# Designing a minibinder against an ArsR family regulator

The target is an ArsR family transcriptional regulator from Halobacteria. The site is a largely helical surface where hydrophobic side chains lie beside several acidic ones.

Target sequence: MSDAGRFDQVLEGLADPYRRQLLLALIEHNPQDDDDPDPLNIHPEGDDAHSKLNIYMGHLPKLDKMGIIEWDEDEDEIIKGPDWEEFEPLLRLIAEHKDELPKEWFEETDTD

The starting minibinder, 76 residues long: PPPMRRLVAIAAALIAAARAPPPPPVRTVLLLLMSYLDLKNIRRRSGHGGDDDDDEVRRVMREAKSILREYVEARQ

Structure prediction before any mutation:
């Protein structure tokens, strides 16, 4: 029962470096059994006001609306969302093979 | 950032590799995903319409997306 519009949403969720980093951090935080959803804290410390606006007004609402995460605004935390399973095959594939892919795709702030 | 023509050529090569005997290799799929996302972002930034290159980019992106969707559906 695949929907081309829904797959477009999966790809759109992954189309930004911050969103890729965040989702990979979430997989690493809960890598296997997700029967105990330990929340991931969001700490945009050191970001300027425009960067914080992009995160809080753009990225997190977009991911939450897509169902890939559930965002607790009061606690500044995220967990895997109700539709996580639709995104999971691509996310796990990326995570399993990240050593074979360009470093900047996964760690955009790491400059050797 | 790489020029759009180079990204289109890379994506076209990856499409051809993915259309070989199924299932496509995982690395090919991941590189195609990366190329697709790069094309998507660059096209959004340079979205003046009506160019011949724009039509070729649109076709390549549509084929790349189809391959990615089929791959994901086959794993479910």
């Amino acid at each position: 029962m695949s929907d081309a519009g829904r797959f477009d949403q999966v790809l759109e969720g992954l189309a930004d470096p911050y969103r890729r980093q965040l989702l990979l951090a979430l997989i690493e935080h809960n890598p296997q059994d997700d029967d105990d959803p330990d929340p991931l804290n969001i700490h945009p410390e050191g970001d300027d006001a425009h960067s914080k606006l992009n995160i809080y007004m753009g990225h997190l609402p977009k991911l939450d609306k897509m169902g890939i995460i559930e965002w607790d605004e009061d606690e500044d935390e995220i967990i895997k969302g109700p539709d996580w399973e639709e995104f999971e095959p691509l996310l796990r594939l990326i995570a399993e093979h990240k050593d074979e892919l360009p470093k900047e795709w996964f760690e955009e702030t790491d400059t050797d | 950032p790489p020029p759009m023509r180079r990204l289109v050529a890379i994506a076209a090569a990856l499409i051809a590799a993915a259309r070989a005997p199924p299932p496509p290799p995982v690395r090919t799929v991941l590189l195609l995903l990366m190329s697709y996302l790069d094309l998507k972002n660059i096209r959004r930034r340079s979205g003046h319409g009506g160019d011949d290159d724009d039509d070729e980019v649109r076709r390549v992106m549509r084929e790349a997306k189809s391959i990615l969707r089929e791959y994901v559906e086959a794993r479910q």

Binder helix 2 runs from target L93 and H97, past W105, to L11 and A15, while helix 3 covers target F7, L90 and L93. Every structure and binding outcome here is computed, and none is measured. Each trial makes replacements in the incumbent, the best binder so far, and is compared with it.

## 1. What do L31→F, Y36→I and L68→W do?

Predicted affinity falls sharply. F31 gains contact with target L101 and P102, and W68 extends from target F7 to L90 and L93. However, I36 only grazes target L11, and binder R69 and V72 lose F7 and L90 respectively. The tryptophan may crowd its neighbours, though its effect is not isolated.

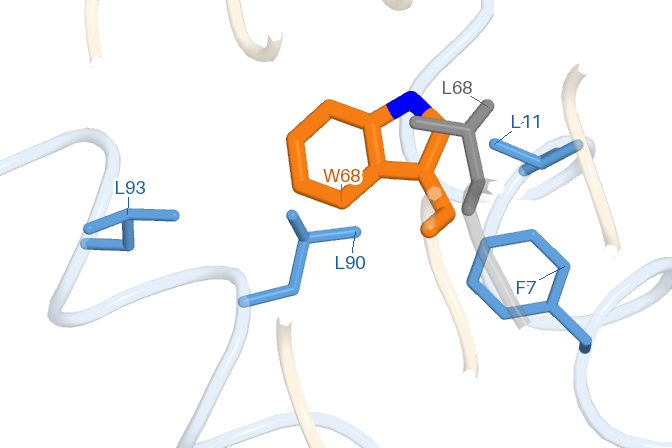
L68→W near target F7, L11, L90 and L93, with the old side chain gray, the new one orange and target residues blue. The close-ups each come from a single predicted structure, whose polar contacts are dashed; only those that persist from model to model count as bonds in the text.

## 2. How do R69→Q, Y71→F and V72→L fare?

The set is predicted to be harmless but no improvement, so the incumbent stays. Q69 still touches target F7, and F71 keeps target L93, suggesting that the tyrosine hydroxyl is dispensable. L72 trades target P89 for F7 while holding L90.

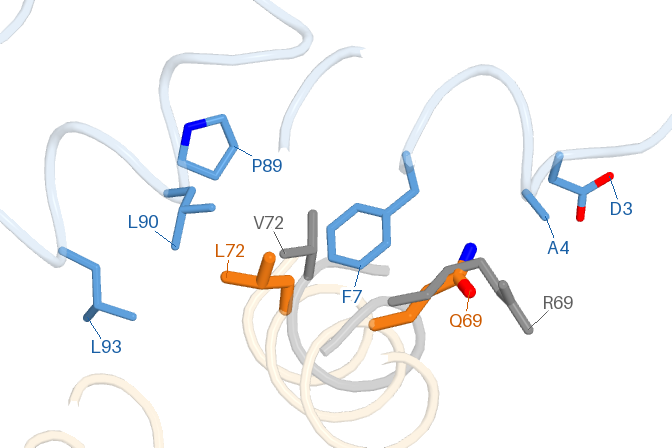
V72→L and R69→Q near target F7, P89, L90 and L93.

## 3. What follows from V26→L, Y36→M and R69→L?

Computed binding goes down steeply. L26 keeps target H97 but loses L93, while M36 retains target L11 and L69 adds target D3 to F7. Binder N41 loses its hydrogen bond to the target A15 backbone, and L30 loses target I94, hinting that helix 2 sits differently.

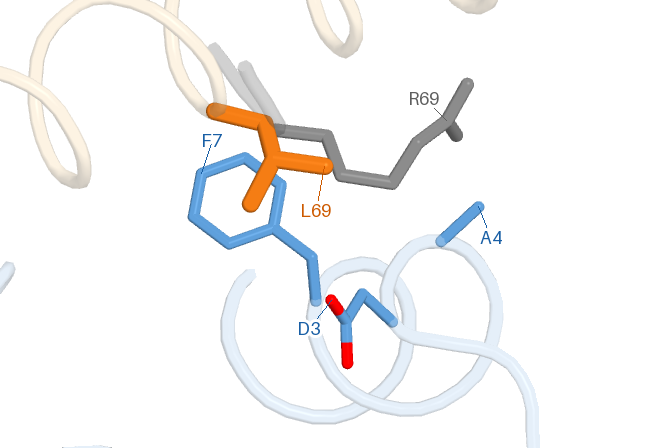
R69→L beside target D3, A4 and F7.

## 4. How does the calculation judge V26→F, L31→A and Y71→R?

It disfavors them. F26 keeps target L93 and H97, and position 31 has no steady contact before or after. R71 gives up target L93, plausibly because a charged side chain covers leucine less well than a ring does. Binder N41 again loses its hydrogen bond.

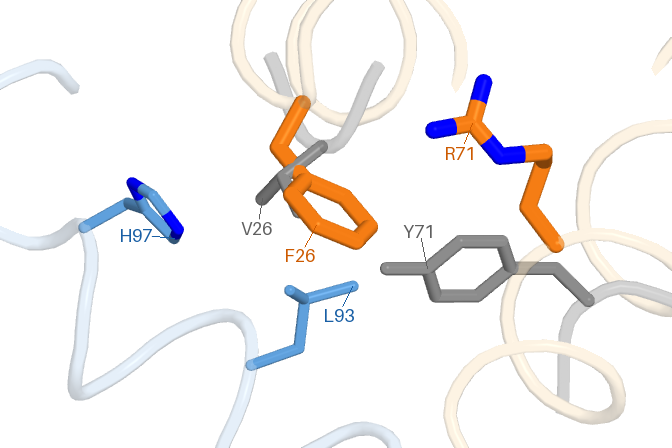
V26→F and Y71→R near target L93 and H97.

## 5. What happens with V26→M, Y71→F and V72→F?

They are expected to reduce affinity. M26 preserves the valine's contacts, and F72 reaches target F7 and L90 as leucine did. Yet F71 now loses target L93, which it held in trial 2, perhaps displaced by the neighbouring ring. A new salt bridge from binder R69 to target D8 comes with loss of the N41 hydrogen bond.

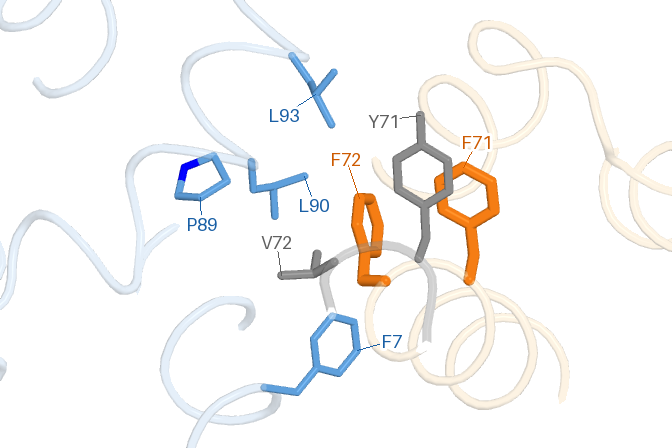
V72→F and Y71→F near target F7, P89, L90 and L93.

## 6. Where do N41→M, R69→I and Y71→I lead?

Predicted affinity falls. Methionine cannot reproduce the asparagine's hydrogen bond and merely brushes target A15, D16 and P17. I69 keeps target F7, but I71 loses L93, possibly for lack of reach, and binder V72 loses target L90.

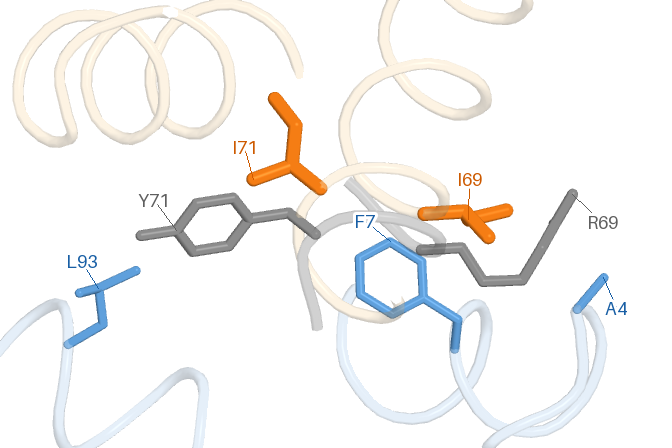
R69→I and Y71→I near target A4, F7 and L93.

## 7. What is the effect of L33→A, L37→Y and E73→R?

The combination is predicted to be harmful. Shrinking binder L33 to alanine removes its packing against target L90 and I94. Y37 hydrogen-bonds to the target L11 backbone but loses L14, and R73 forms a salt bridge with target D3. The new polar contacts apparently cannot make up for the lost hydrophobic packing.

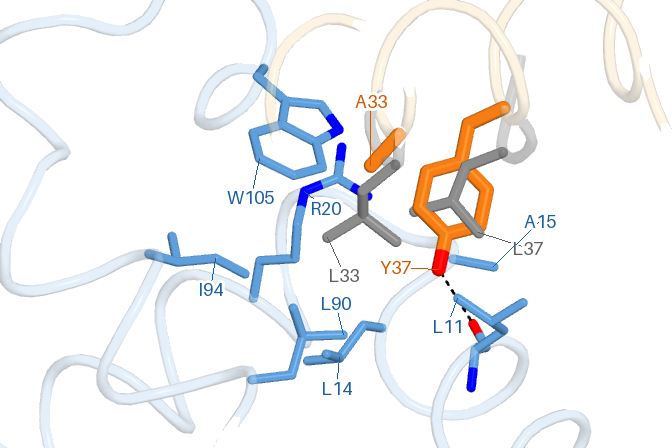
L37→Y and L33→A among target L11, L14, A15, L90, I94 and W105.

## 8. How do V26→L, L33→R and K65→R compare?

They are strongly disfavored by the calculation, which yields no reliable bound arrangement. In the incumbent, L33 lies against target L90, I94 and W105, where burying a charge would probably be costly. K65 packs along target F7 and L11 and pairs with D8, so that replacement could also matter, as could V26→L.

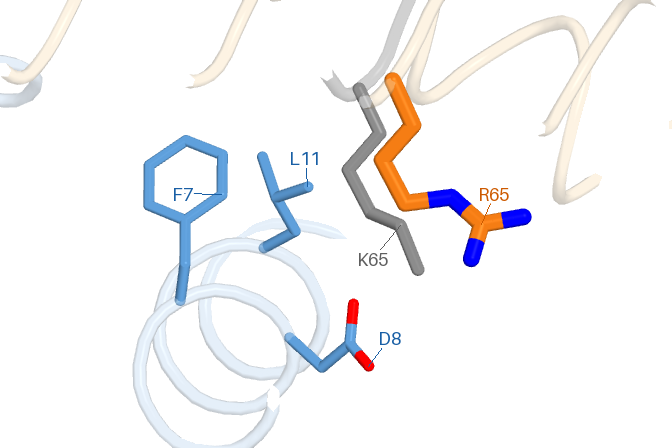
K65→R near target F7, D8 and L11, with the variant laid onto the earlier design's pose.

## 9. What comes of M34→L, R69→W and V72→I?

Computed binding holds about level, and the incumbent stays. L34 keeps the methionine's contacts with target P102 and W105. W69 spreads from target F7 onto M1, D3 and A4, while I72 keeps L90 and loses P89. Broader contact brings no net gain here.

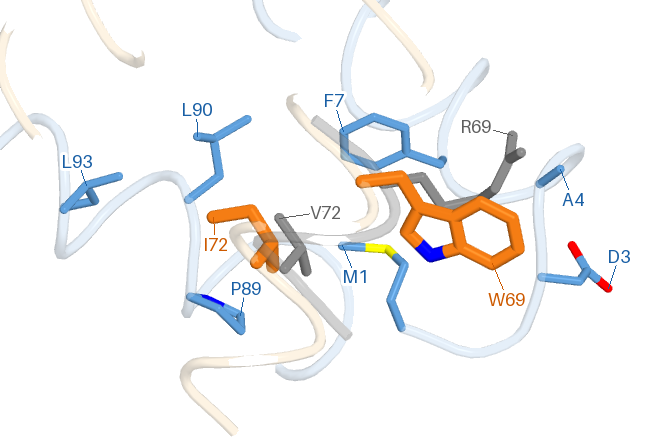
R69→W and V72→I near target M1, D3, A4, F7, P89 and L90.

## 10. What do R27→S, N41→R and H48→P change?

Predicted affinity is essentially unchanged, and they are not kept. S27 drops the salt bridge to target E100, R41 loses the bond to target A15, and loop position 48 stays clear of the target. Neither polar contact seems essential, so loss of the N41 bond alone is unlikely to explain the earlier declines.

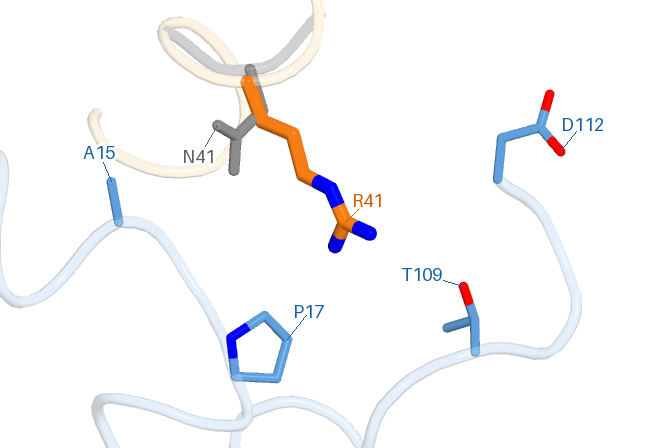
N41→R near target A15 and P17.

## 11. What happens with K40→L, H48→P and D54→G?

The set is predicted to be neutral, leaving the incumbent in place. K40 packs against target E12 and A15 and forms a salt bridge with E12, whereas L40 only skims both. Positions 48 and 54 make no steady target contact. This salt bridge also appears dispensable.

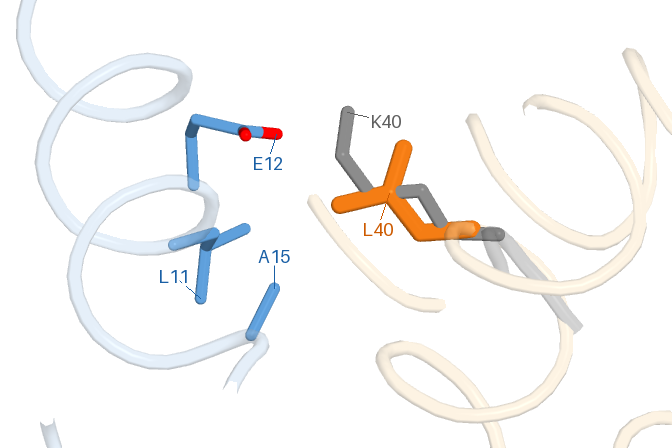
K40→L beside target L11, E12 and A15.

## 12. How do P3→R, T28→V and K40→L fare?

Predicted affinity rises, and all three enter the new incumbent. L40 again only skims target E12 and A15, and neither position 3 nor 28 has steady target contact, so the contacts do not explain the gain. Since trial 11 also had K40→L, its companions probably matter, perhaps through the binder's fold or charge.

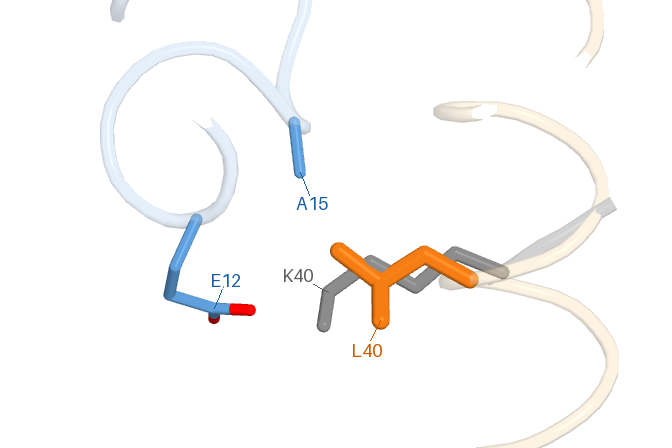
K40→L beside target E12 and A15.

## 13. What follows from L30→Q, L40→V and L68→F?

They are expected to reduce affinity greatly, and no dependable pose emerges. Binder L30 packs against target L93, H97 and L101, a patch that a polar amide may suit poorly. F68 adds bulk where leucine meets target F7, echoing trial 1, and V40 shortens a marginal contact. Their effects cannot be separated.

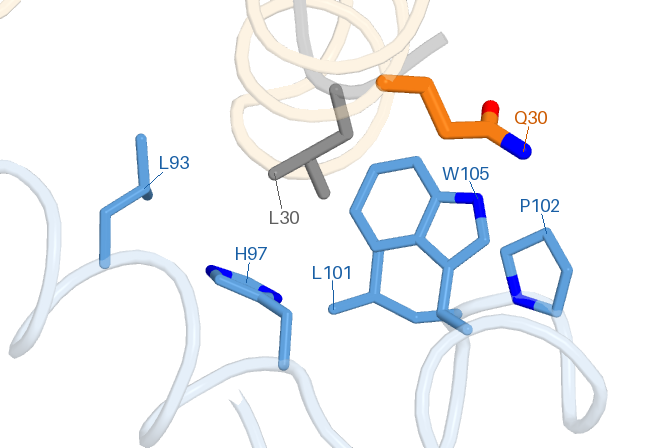
L30→Q near target L93, H97, L101, P102 and W105.

## 14. Where do L37→R, R44→A and Q76→E lead?

Computed binding drops steeply, again without a trustworthy pose. L37 sits among target L11, L14, A15 and W105, so a charge there is a likely cause. The trial also removes the incumbent's salt bridge from R44 to target E12 and puts an acid where Q76 meets target P89.

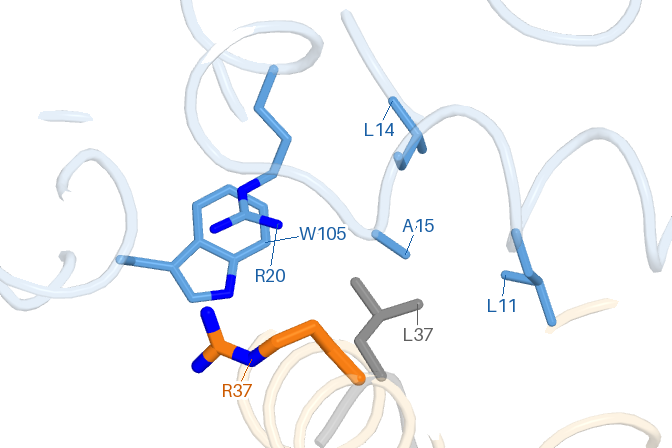
L37→R among target L11, L14, A15, R20 and W105.

## 15. What is the effect of R44→N, D55→R and E73→R?

They are predicted to be helpful, and all three are carried into the new incumbent. N44 exchanges the salt bridge to target E12 for a hydrogen bond. Binder D38 gains a hydrogen bond to target W105, M34 reaches L101 and L40 settles against A15, although L33 loses W105. R55 and R73 make no steady contact, but swapping acids for bases may suit this acidic target. No single replacement can be credited.

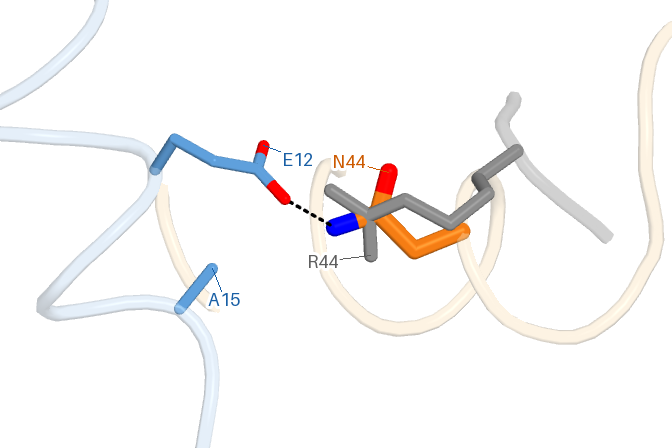
R44→N beside target E12 and A15.

## 16. How does the calculation judge D38→Q, N44→S and V72→I?

It disfavors them. Q38 loses the hydrogen bond to target W105, and the shorter S44 loses the one to E12. I72 keeps target L90 but not F7. Because V72→I was tolerated in trial 9, the lost hydrogen bonds are the likelier explanation.

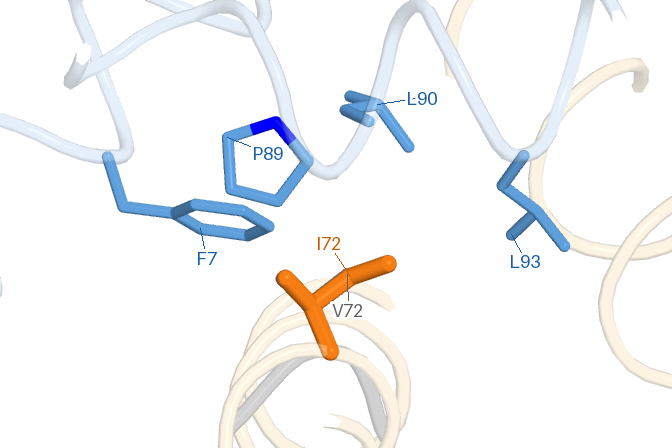
V72→I near target F7, P89, L90 and L93.

## 17. What do L33→F, L37→V and Q76→R do?

Predicted affinity falls sharply. F33 gains target L11, L14 and W105 but loses L90, while the smaller V37 retains only A15. R76 leaves target P89, and binder D38 and N44 lose their hydrogen bonds. Moving bulk from position 37 to 33 may unseat helix 2.

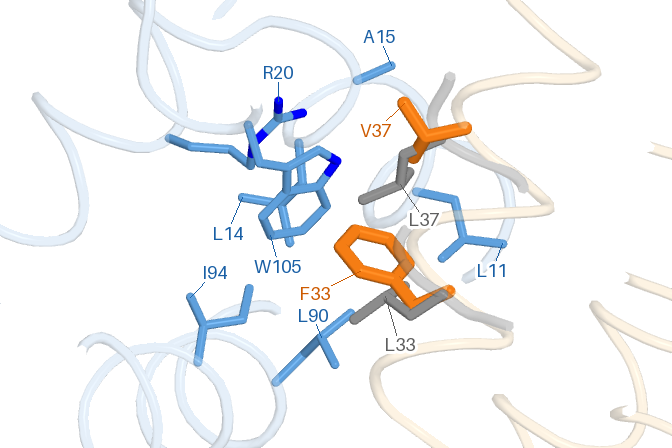
L37→V and L33→F among target L11, L14, A15, L90, I94 and W105.

## What the target wants

The best design comes from trial 15. It carries P3→R, T28→V, K40→L, R44→N, D55→R and E73→R, and has a confidently modelled interface and higher predicted affinity than the start.

Its sequence: PPRMRRLVAIAAALIAAARAPPPPPVRVVLLLLMSYLDLLNIRNRSGHGGDDDDREVRRVMREAKSILREYVRARQ

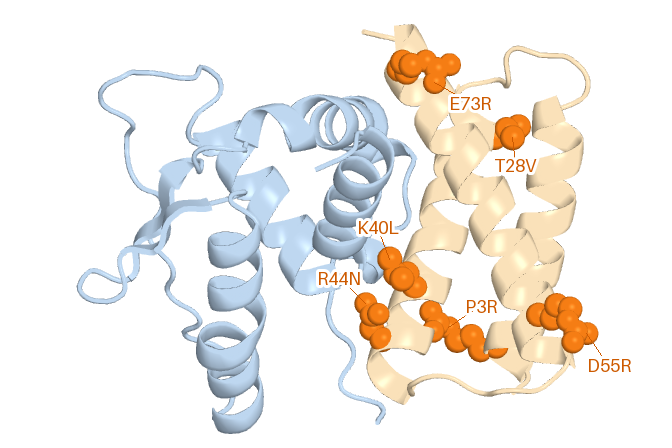
The final complex, with the target pale blue, the binder pale orange and side chains that differ from the start as orange spheres.

Because replacements came in groups, preferences at single positions are inferences. The predictions favor keeping the hydrophobic face of binder helix 2: L37 against target L11, L14, A15 and W105, L33 against L90 and I94, V26 and L30 by H97, and Y36 on L11. Methionine or leucine suits position 34, beside target P102 and W105.

On helix 3, they favor L68 against target F7, an aromatic ring at 71 against L93, and a medium aliphatic side chain at 72 against L90. K65 pairs with target D8, and position 69 tolerates varied side chains.

Around this core, the calculation favors D38 and N44 hydrogen-bonding to target W105 and E12, and possibly a more positive binder surface, while the salt bridges from positions 27 and 40 appear optional. It disfavors designs that put polar or charged side chains at 30, 33 or 37, resize the leucines at 33 or 37, or add aromatic bulk at 68.